The target is a BrnT family toxin from Alphaproteobacteria: MKIEYDEAKRLKILKERGLDLRESTEVLAGVYAEIEDARKDYGEARYRVWGFLRGRRVMLVWTPRGNAHRIITMRYAHEQEHEAIFRTLD

The starting antibody Fv, numbered sequentially along each chain, is: VH: EVQLQQSGAELVRAGSSVKMSCKASGYTFTKHDMNWVKQRPGQGLEWIGYIDAYNGEAKYNEKFKGKTTLTVDKSSSTAYMQLRSLTSEDSAVYFCARRGDDGDSGAFHYWGQGTTLTVSS VL: DIQMTQTTSSLSASLGDRVTISCRASQDIIIFLNWYQQKPDGTVSLLIYYAFHLQSGVPSRFSGSGSGTDYSLTISNLEQEDIATYFCQQDKTLPLTFGGGTKLEIK

The predicted pose of the binder on its target:
């Protein structure tokens, strides 16, 4: 799986949240739920993903770039987010 | 610091048109859609639509399609809303609003101060 | 279209009270529910997104709860600056829709 990201933003998120956008490949390789953002505010489709990184709940946003996932952001997620989102998969 | 500065209050006659503005600063104007929201006195809020600040394409709430036209001027970082064939139903406060930076939330993180429109008969 | 209902249009409370404001969606919006505050001067600001996620700078006495179709905003220990109108809004589908608002006043 190919990913891209803004390097300055990766460093900022790493410093502020302790999360590295490069690790998004582990999130996308595991168990996750994905919801397309119907609004295309940035001229492209956006996908919101609730998944896991080393057992911790995370949420990330990505947009397609050819065959790659461009990772826009990643944060820790509340348990209630995962509970509600994953319930929609059943 | 993101700021949305709206044009001043308007008093206009029924049957005419009005164009109001929302000047953006503190971010790259073309990277974010601009949304518009109507608030009638003593009533809730209604989403009017948004405009893509890069390409000028707008999406409207169906309720507002014959009434409103959204445009942008990239050189001045300003969004515009025009209302036509004004009636008393158009008397309201109109807000411009923008989503957050990351696409995490669909919520409006930034709001203009509102423009009050009064339509007289 | 998804209809958002705030059954209580006006609510009076005393300083220091715990106040709960309700919002109901006409169909399942999962957690795509936002709360906004409109001060008496007309200024609107975001309080909560994803039903319970506090926006930066919002006091911790604000909290949100709910999922599916039923949601609540709670203000613990009401303060003078909390006098405002509160709106819920869904952002699951277009058109975006708002509740009718709940005006909070001091007794």
């Amino acid at each position: 799986m190919k990913i891209e990201y803004d390097e300055a933003k990766r460093l900022k998120i790493l410093k502020e949240r302790g999360l590295d956008l490069r690790e998004s490949t582990e999130v996308l390789a595991g168990v996750y739920a994905e919801i397309e953002d119907a609004r295309k505010d940035y001229g492209e489709a956006r996908y919101r993903v609730w998944g896991f990184l080393r057992g911790r709940r995370v949420m990330l946003v990505w947009t397609p770039r050819g065959n790659a996932h461009r990772i826009i952001t990643m944060r820790y997620a509340h348990e209630q987010e995962h509970e509600a989102i994953f319930r929609t998969l059943d | 610091e993101v700021q949305l500065q709206q044009s001043g209050a308007e008093l206009v006659r029924a049957g005419s048109s009005v164009k109001m503005s929302c000047k953006a600063s503190g971010y790259t104007f073309t990277k974010h859609d601009m949304n518009w929201v109507k608030q009638r006195p003593g009533q809730g809020l209604e989403w009017i639509g948004y405009i893509d600040a890069y390409n000028g394409e707008a999406k409207y709430n169906e309720k507002f399609k014959g009434k409103t036209t959204l445009t942008v001027d990239k050189s001045s970082s300003t969004a515009y809303m025009q209302l036509r064939s004004l009636t008393s139903e158009d008397s309201a406060v109109y807000f411009c609003a923008r989503r957050g930076d990351d696409g995490d939330s669909g919520a409006f993180h930034y709001w203009g101060q509102g423009t009050t429109l009064t339509v007289s008969s | 279209d998804i209809q958002m209902t705030q059954t209580t249009s006006s609510l009076s409370a005393s300083l220091g009270d715990r106040v709960t404001i309700s919002c109901r969606a006409s169909q399942d919006i999962i957690i795509f529910l936002n709360w906004y505050q409109q001060k008496p001067d007309g200024t609107v600001s975001l309080l909560i997104y994803y039903a319970f996620h506090l926006q930066s700078g919002v006091p911790s006495r604000f909290s949100g709860s709910g999922s599916g179709t039923d949601y609540s905003l709670t203000i613990s220990n009401l303060e003078q600056e909390d006098i405002a109108t509160y709106f819920c809004q869904q952002d699951k589908t277009l058109p975006l829709t708002f509740g009718g608002g709940t005006k909070l006043e001091i007794k």

All structures and binding outcomes here are computed predictions, not measurements.

The first mutant combines heavy K31L, N35D, D102W and G106E, and predicted binding is much weaker. Heavy W102 trades the aspartate's salt bridge with target K9 for a backbone hydrogen bond and packing on target E44, R46 and I72. Heavy E106 pairs with target R39 and R46, while heavy L31 and D35 find no steady partner. The binder shifts, and heavy R99 loses its salt bridge with target D37, so the new contacts may come at the expense of the overall fit.

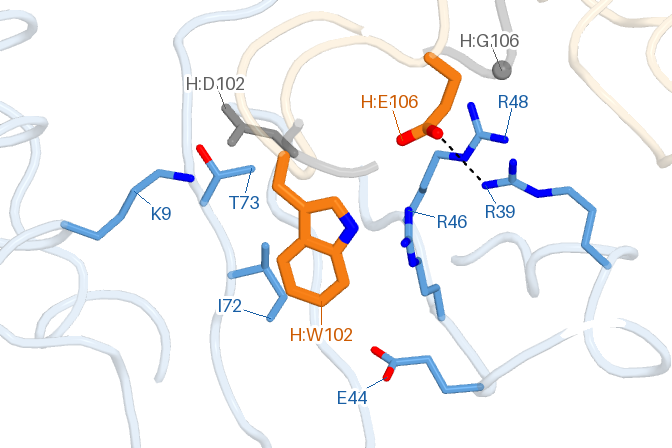
Heavy D102W and G106E near target K9, R39, E44 and R46, with old side chains gray, new ones orange and target residues blue. Here and below, any dashes link polar atoms that lie close in one sampled model; the text follows the consensus of the predictions, so the two can differ.

Heavy D104A with H109A is predicted to be tolerated, leaving the score about level. Heavy A104 still packs on target M59 but gives up the salt bridge with target R75; position 109 has no steady contact either way. New salt bridges from heavy D33 and D52 to target K40 may offset this and other lost charge pairs. The starting sequence remains the working design.

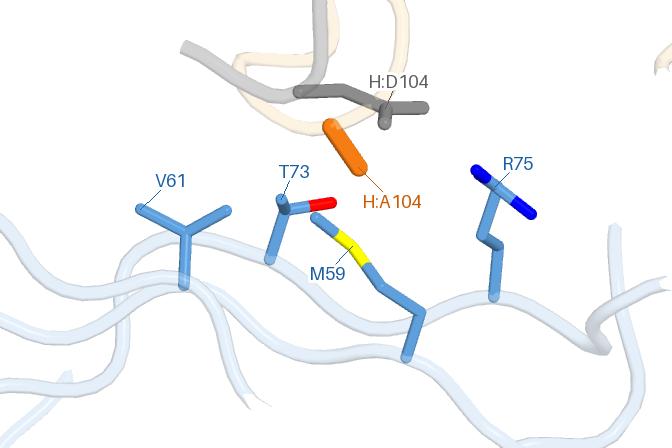
Heavy D104A beside target M59 and R75.

With light I30F and I31T, the modelled interface deteriorates sharply. The original isoleucines lie against a target helix, light I30 on A84 and T88 and light I31 on E81 and I85. The mutant cannot be placed reliably, so it is only an inference that an aromatic ring and a smaller, polar threonine suit this surface poorly.

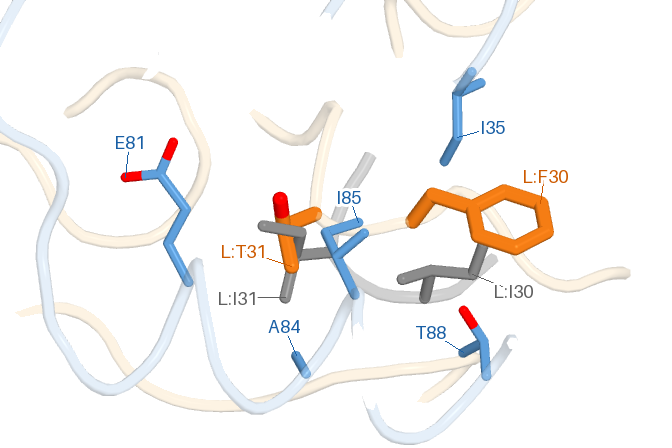
Light I30F and I31T with target E81, A84, I85 and T88.

Pairing heavy D101V with D102F is predicted to diminish binding. Heavy V101 only grazes target K9. Heavy F102 packs against target K9, K12, I13 and R17, but cannot form the aspartate's salt bridge, and heavy D104 leaves target M59 and R75 for R17. The added hydrophobic contact seems not to repay the disturbance to this CDR-H3 loop.

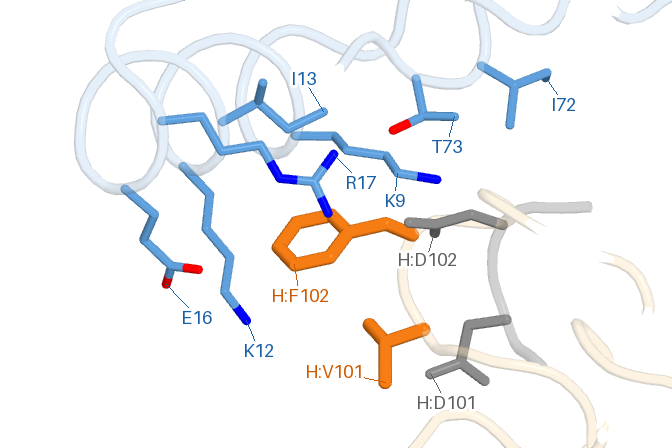
Heavy D101V and D102F near target K9, K12, I13 and R17.

The mutant carrying heavy D33Y and G103K is inferior by the score. Heavy Y33 removes a like-charge approach to target D41, packs on D41 and Y42, and hydrogen bonds to the target backbone at G43. Heavy K103, however, puts a positive charge near target R46, where glycine made only faint contact. That repulsion may outweigh the tyrosine's gains, though neither substitution is tested alone.

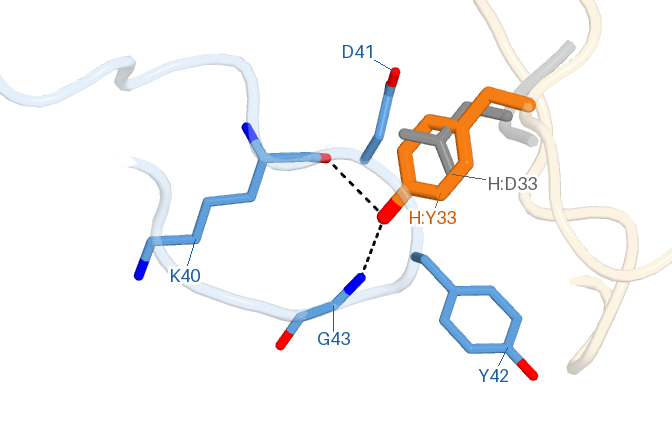
Heavy D33Y beside target D41, Y42 and G43.

Next come heavy Y50F and D102Q with light I31L and Y50F, a set predicted to be strongly damaging. Heavy F50 still packs on target R39, and light L31 stays on the target helix. Heavy Q102 keeps target T73 but lacks the charge to pair with K9, while light F50 keeps target W50 but lacks the hydroxyl that bonded to R48. Heavy D104 also loses packing. Even conservative substitutions can remove polar links, a plausible cause here.

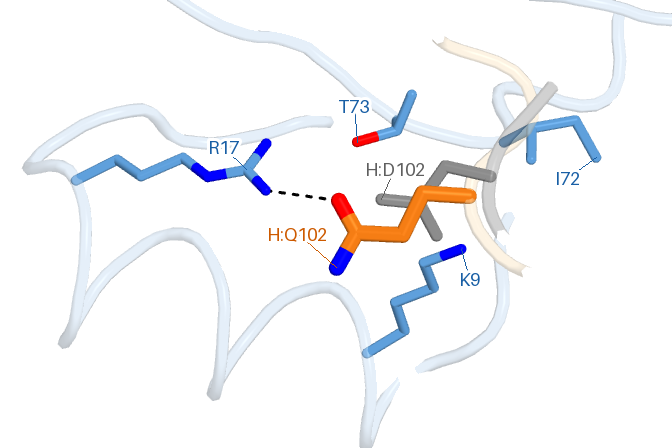
Heavy D102Q near target K9 and T73.

Heavy G100R, D101S and D104N together with light I30G give far weaker predicted binding. Heavy positions 100 and 101 had no steady contacts, whereas heavy D104 paired with target R75 and light I30 packed on target A84 and T88. No dependable pose emerges to explain the result. Since the earlier D104A mutant is tolerated, losing that charge alone seems an insufficient reason.

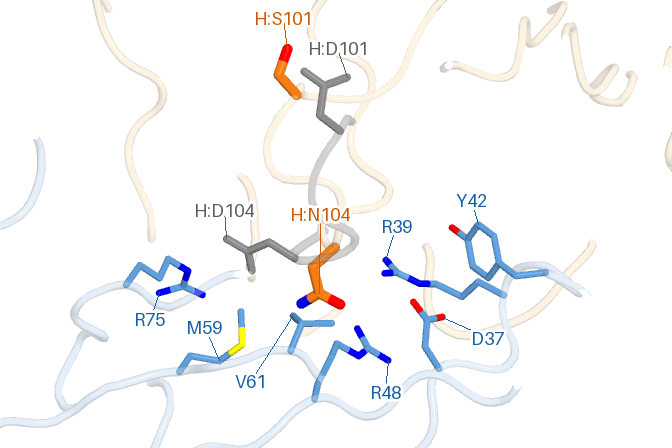
Heavy D101S and D104N with target D37, R48, M59 and R75.

Light I30V plus L94A leaves predicted binding essentially unchanged. Light V30 preserves the packing on target A84 and T88 and also touches I85, suggesting that a smaller branched side chain serves here. Light A94 no longer reaches target R39, and other contacts to that arginine fade, perhaps balanced by new hydrogen bonds to target D41 and R46. Neither substitution is carried forward.

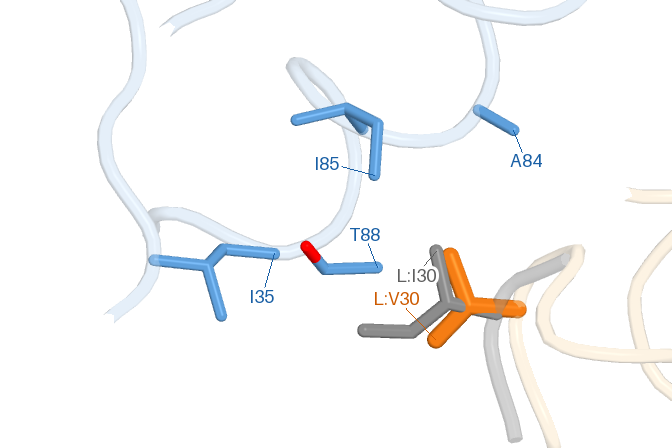
Light I30V against target A84, I85 and T88.

The modelled interface deteriorates when heavy D33K and G106P join light F52W. Heavy K33 packs on target D41 and bonds to the backbone of K40. Heavy P106, however, loses glycine's backbone hydrogen bond to target R39, and light W52 keeps target Q80 and E81 but loses H78. The salt bridges from heavy R99 to target D37 and heavy D102 to target K9 also go, so the cause may be spread across several sites.

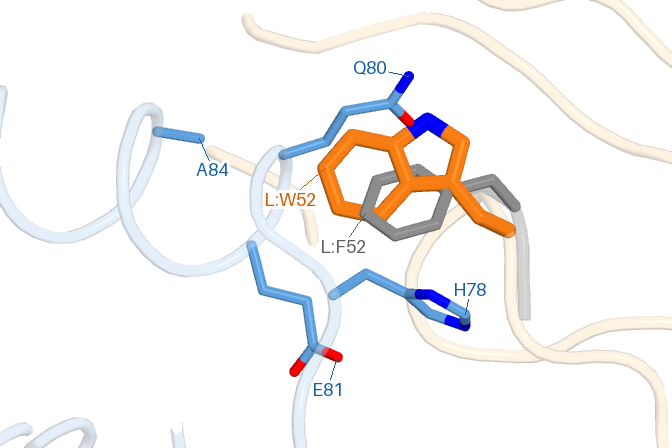
Light F52W beside target H78, Q80 and E81.

Heavy G103L with light H53R is predicted to be advantageous. Heavy L103 packs on target R46, which glycine scarcely reached. Light H53 had packed on target R75 and H78; the longer, charged arginine hydrogen bonds to H78 and forms a salt bridge with target E81, despite lying near the positive R75. Heavy D104 also gains a backbone hydrogen bond to target R48. Either substitution may contribute, and both enter the working design.

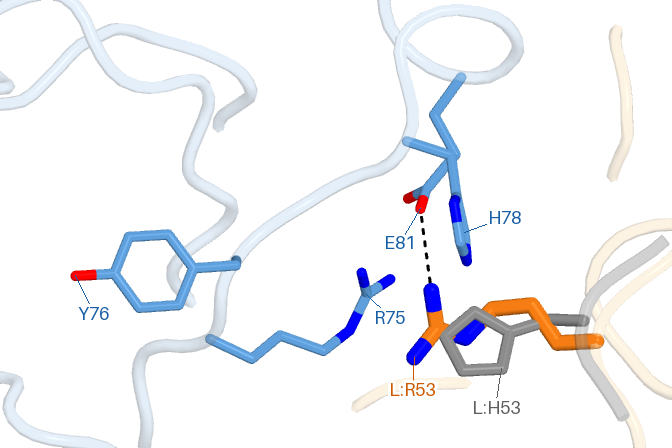
Light H53R among target R75, H78 and E81.

Against this new working design, heavy D52V with light F32W is far inferior by the score. Heavy V52 turns a glancing contact with target Y42 into packing. Light W32 keeps target I35 and R48 but exchanges W50 for I85, while light F52 loses target H78 and light L94 loses target A38. The larger ring may unseat the light chain, though these modest changes do not fully explain so large a drop.

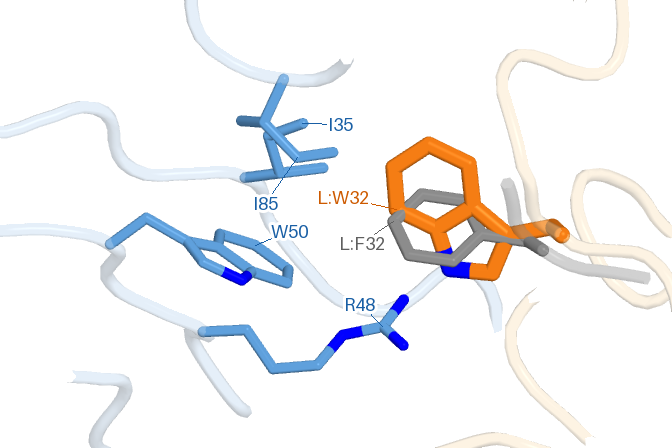
Light F32W among target I35, R48, W50 and I85.

Combining heavy Y54E, L103D and D104L with light F52L is predicted to diminish binding greatly. Heavy E54 loses the packing on target Y42, and light L52 retains only target Q80. The acid now at heavy 103 engages target R17, T73 and the backbone of R75, while heavy L104 largely abandons target R48, M59 and R75. Heavy Y50 and R99 also stop packing on target R39. Moving the charge by one residue may pull the loop out of register.

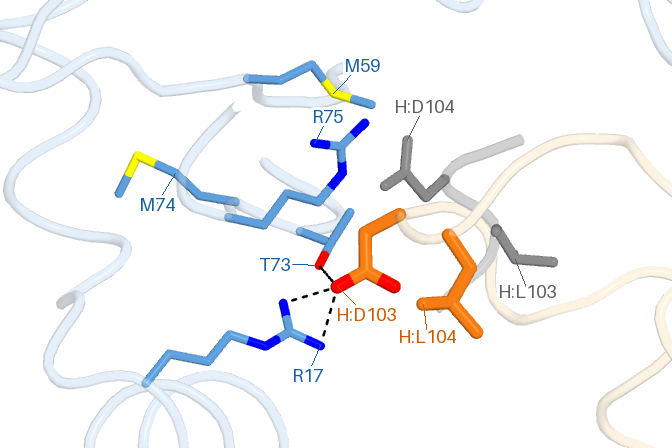
Heavy L103D and D104L near target R17, M59, T73 and R75, with the old binder laid onto the new pose.

Heavy D104P and light Y50K make predicted binding much weaker, and the mutant has no trustworthy pose. Both original residues hydrogen bonded to target R48, heavy D104 through its backbone, and light Y50 also packed on target W50. Proline restricts the backbone and has no amide hydrogen, while lysine would replace an aromatic ring with a positive charge beside an arginine. Either could be responsible.

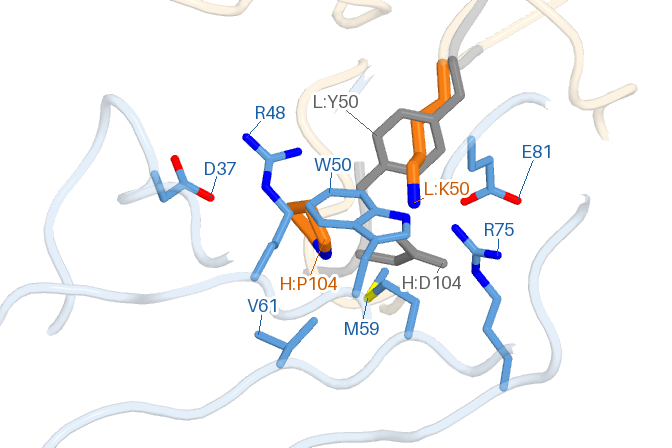
Heavy D104P and light Y50K near target R48, W50, M59 and R75, with the mutant laid onto the earlier design's pose.

With heavy T28D, L103G and G106N, the modelled interface improves. Heavy 28 has no steady contact before or after. Restoring glycine at heavy 103 gives up the packing on target R46, and heavy N106 replaces a backbone bond to target R39 with slight contacts to D37, R39 and R48. These changes do not explain the gain, though heavy R99 acquires a salt bridge with target D41 and moves away from the like-charged R48. All three substitutions pass into the working design.

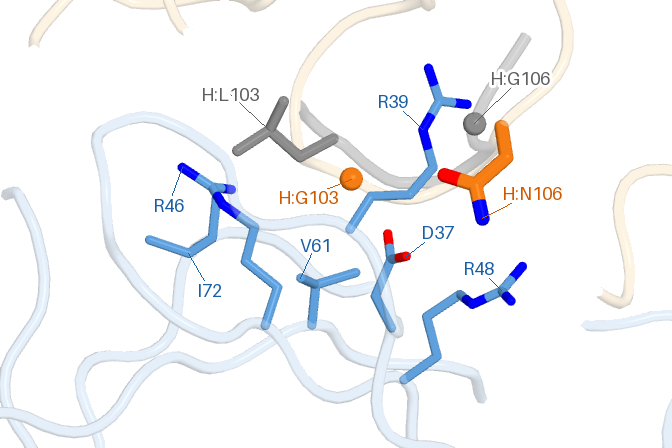
Heavy L103G and G106N near target D37, R39, R46 and R48.

Heavy N35D, Y54K and R99P with light F52L are predicted to boost binding further. Heavy D35 turns a hydrogen bond with target R39 into a salt bridge. Heavy P99 gives up salt bridges to target D37 and D41, but also removes a positive charge beside R39. This may let the aspartate engage, as it did not in the first mutant, which retained R99. Heavy K54 still packs on target Y42, and light L52 keeps target H78 and Q80, although both it and light R53 lose E81. The whole set is kept.

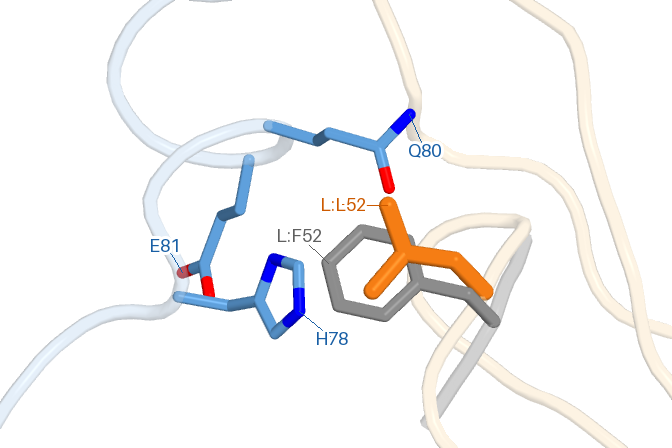
Light F52L beside target H78, Q80 and E81.

This mutant is the best design overall, with a confidently modelled interface and far stronger predicted binding than the start. It carries heavy T28D, N35D, Y54K, R99P and G106N, and light F52L and H53R: VH: EVQLQQSGAELVRAGSSVKMSCKASGYDFTKHDMDWVKQRPGQGLEWIGYIDAKNGEAKYNEKFKGKTTLTVDKSSSTAYMQLRSLTSEDSAVYFCARPGDDGDSNAFHYWGQGTTLTVSS VL: DIQMTQTTSSLSASLGDRVTISCRASQDIIIFLNWYQQKPDGTVSLLIYYALRLQSGVPSRFSGSGSGTDYSLTISNLEQEDIATYFCQQDKTLPLTFGGGTKLEIK

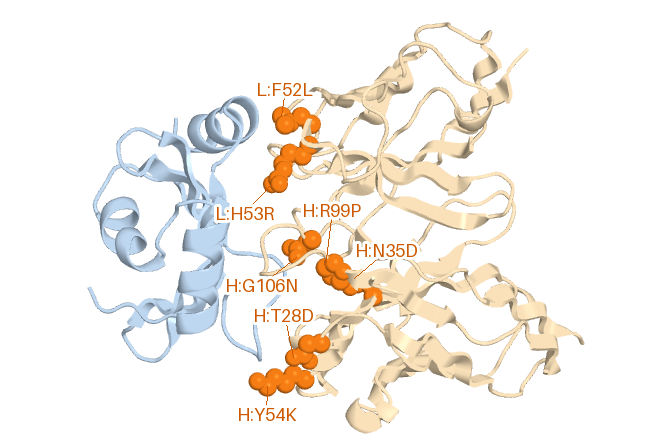
The final complex, with the target pale blue, the binder pale orange and side chains that differ from the start as orange spheres.

The predictions favor meeting this target's basic residues with acids and polar groups. In the final model, heavy D33 and D35 pair with target R39, heavy Y50 packs on it, and heavy N106 hydrogen bonds to it and to target D37. Heavy D102 pairs with target K9, and every mutant replacing that aspartate fares worse. Heavy D104 pairs with target R75, although a mutant with alanine there is tolerated.

On the light chain, the predictions favor branched hydrophobic residues at 30 and 31 against the target helix from E81 to T88, phenylalanine at 32 against target I35, R48 and W50, and tyrosine at 50 to bond with target R48. Leucine at light 52 and arginine at light 53 cover target R75, H78 and Q80.

They argue against larger aromatics at light 30, 32 and 52 or heavy 102, positive charge at heavy 103 or light 50, and proline at heavy 104 or 106. Because every substitution is tested alongside others, these are tendencies of combinations rather than established effects of single residues.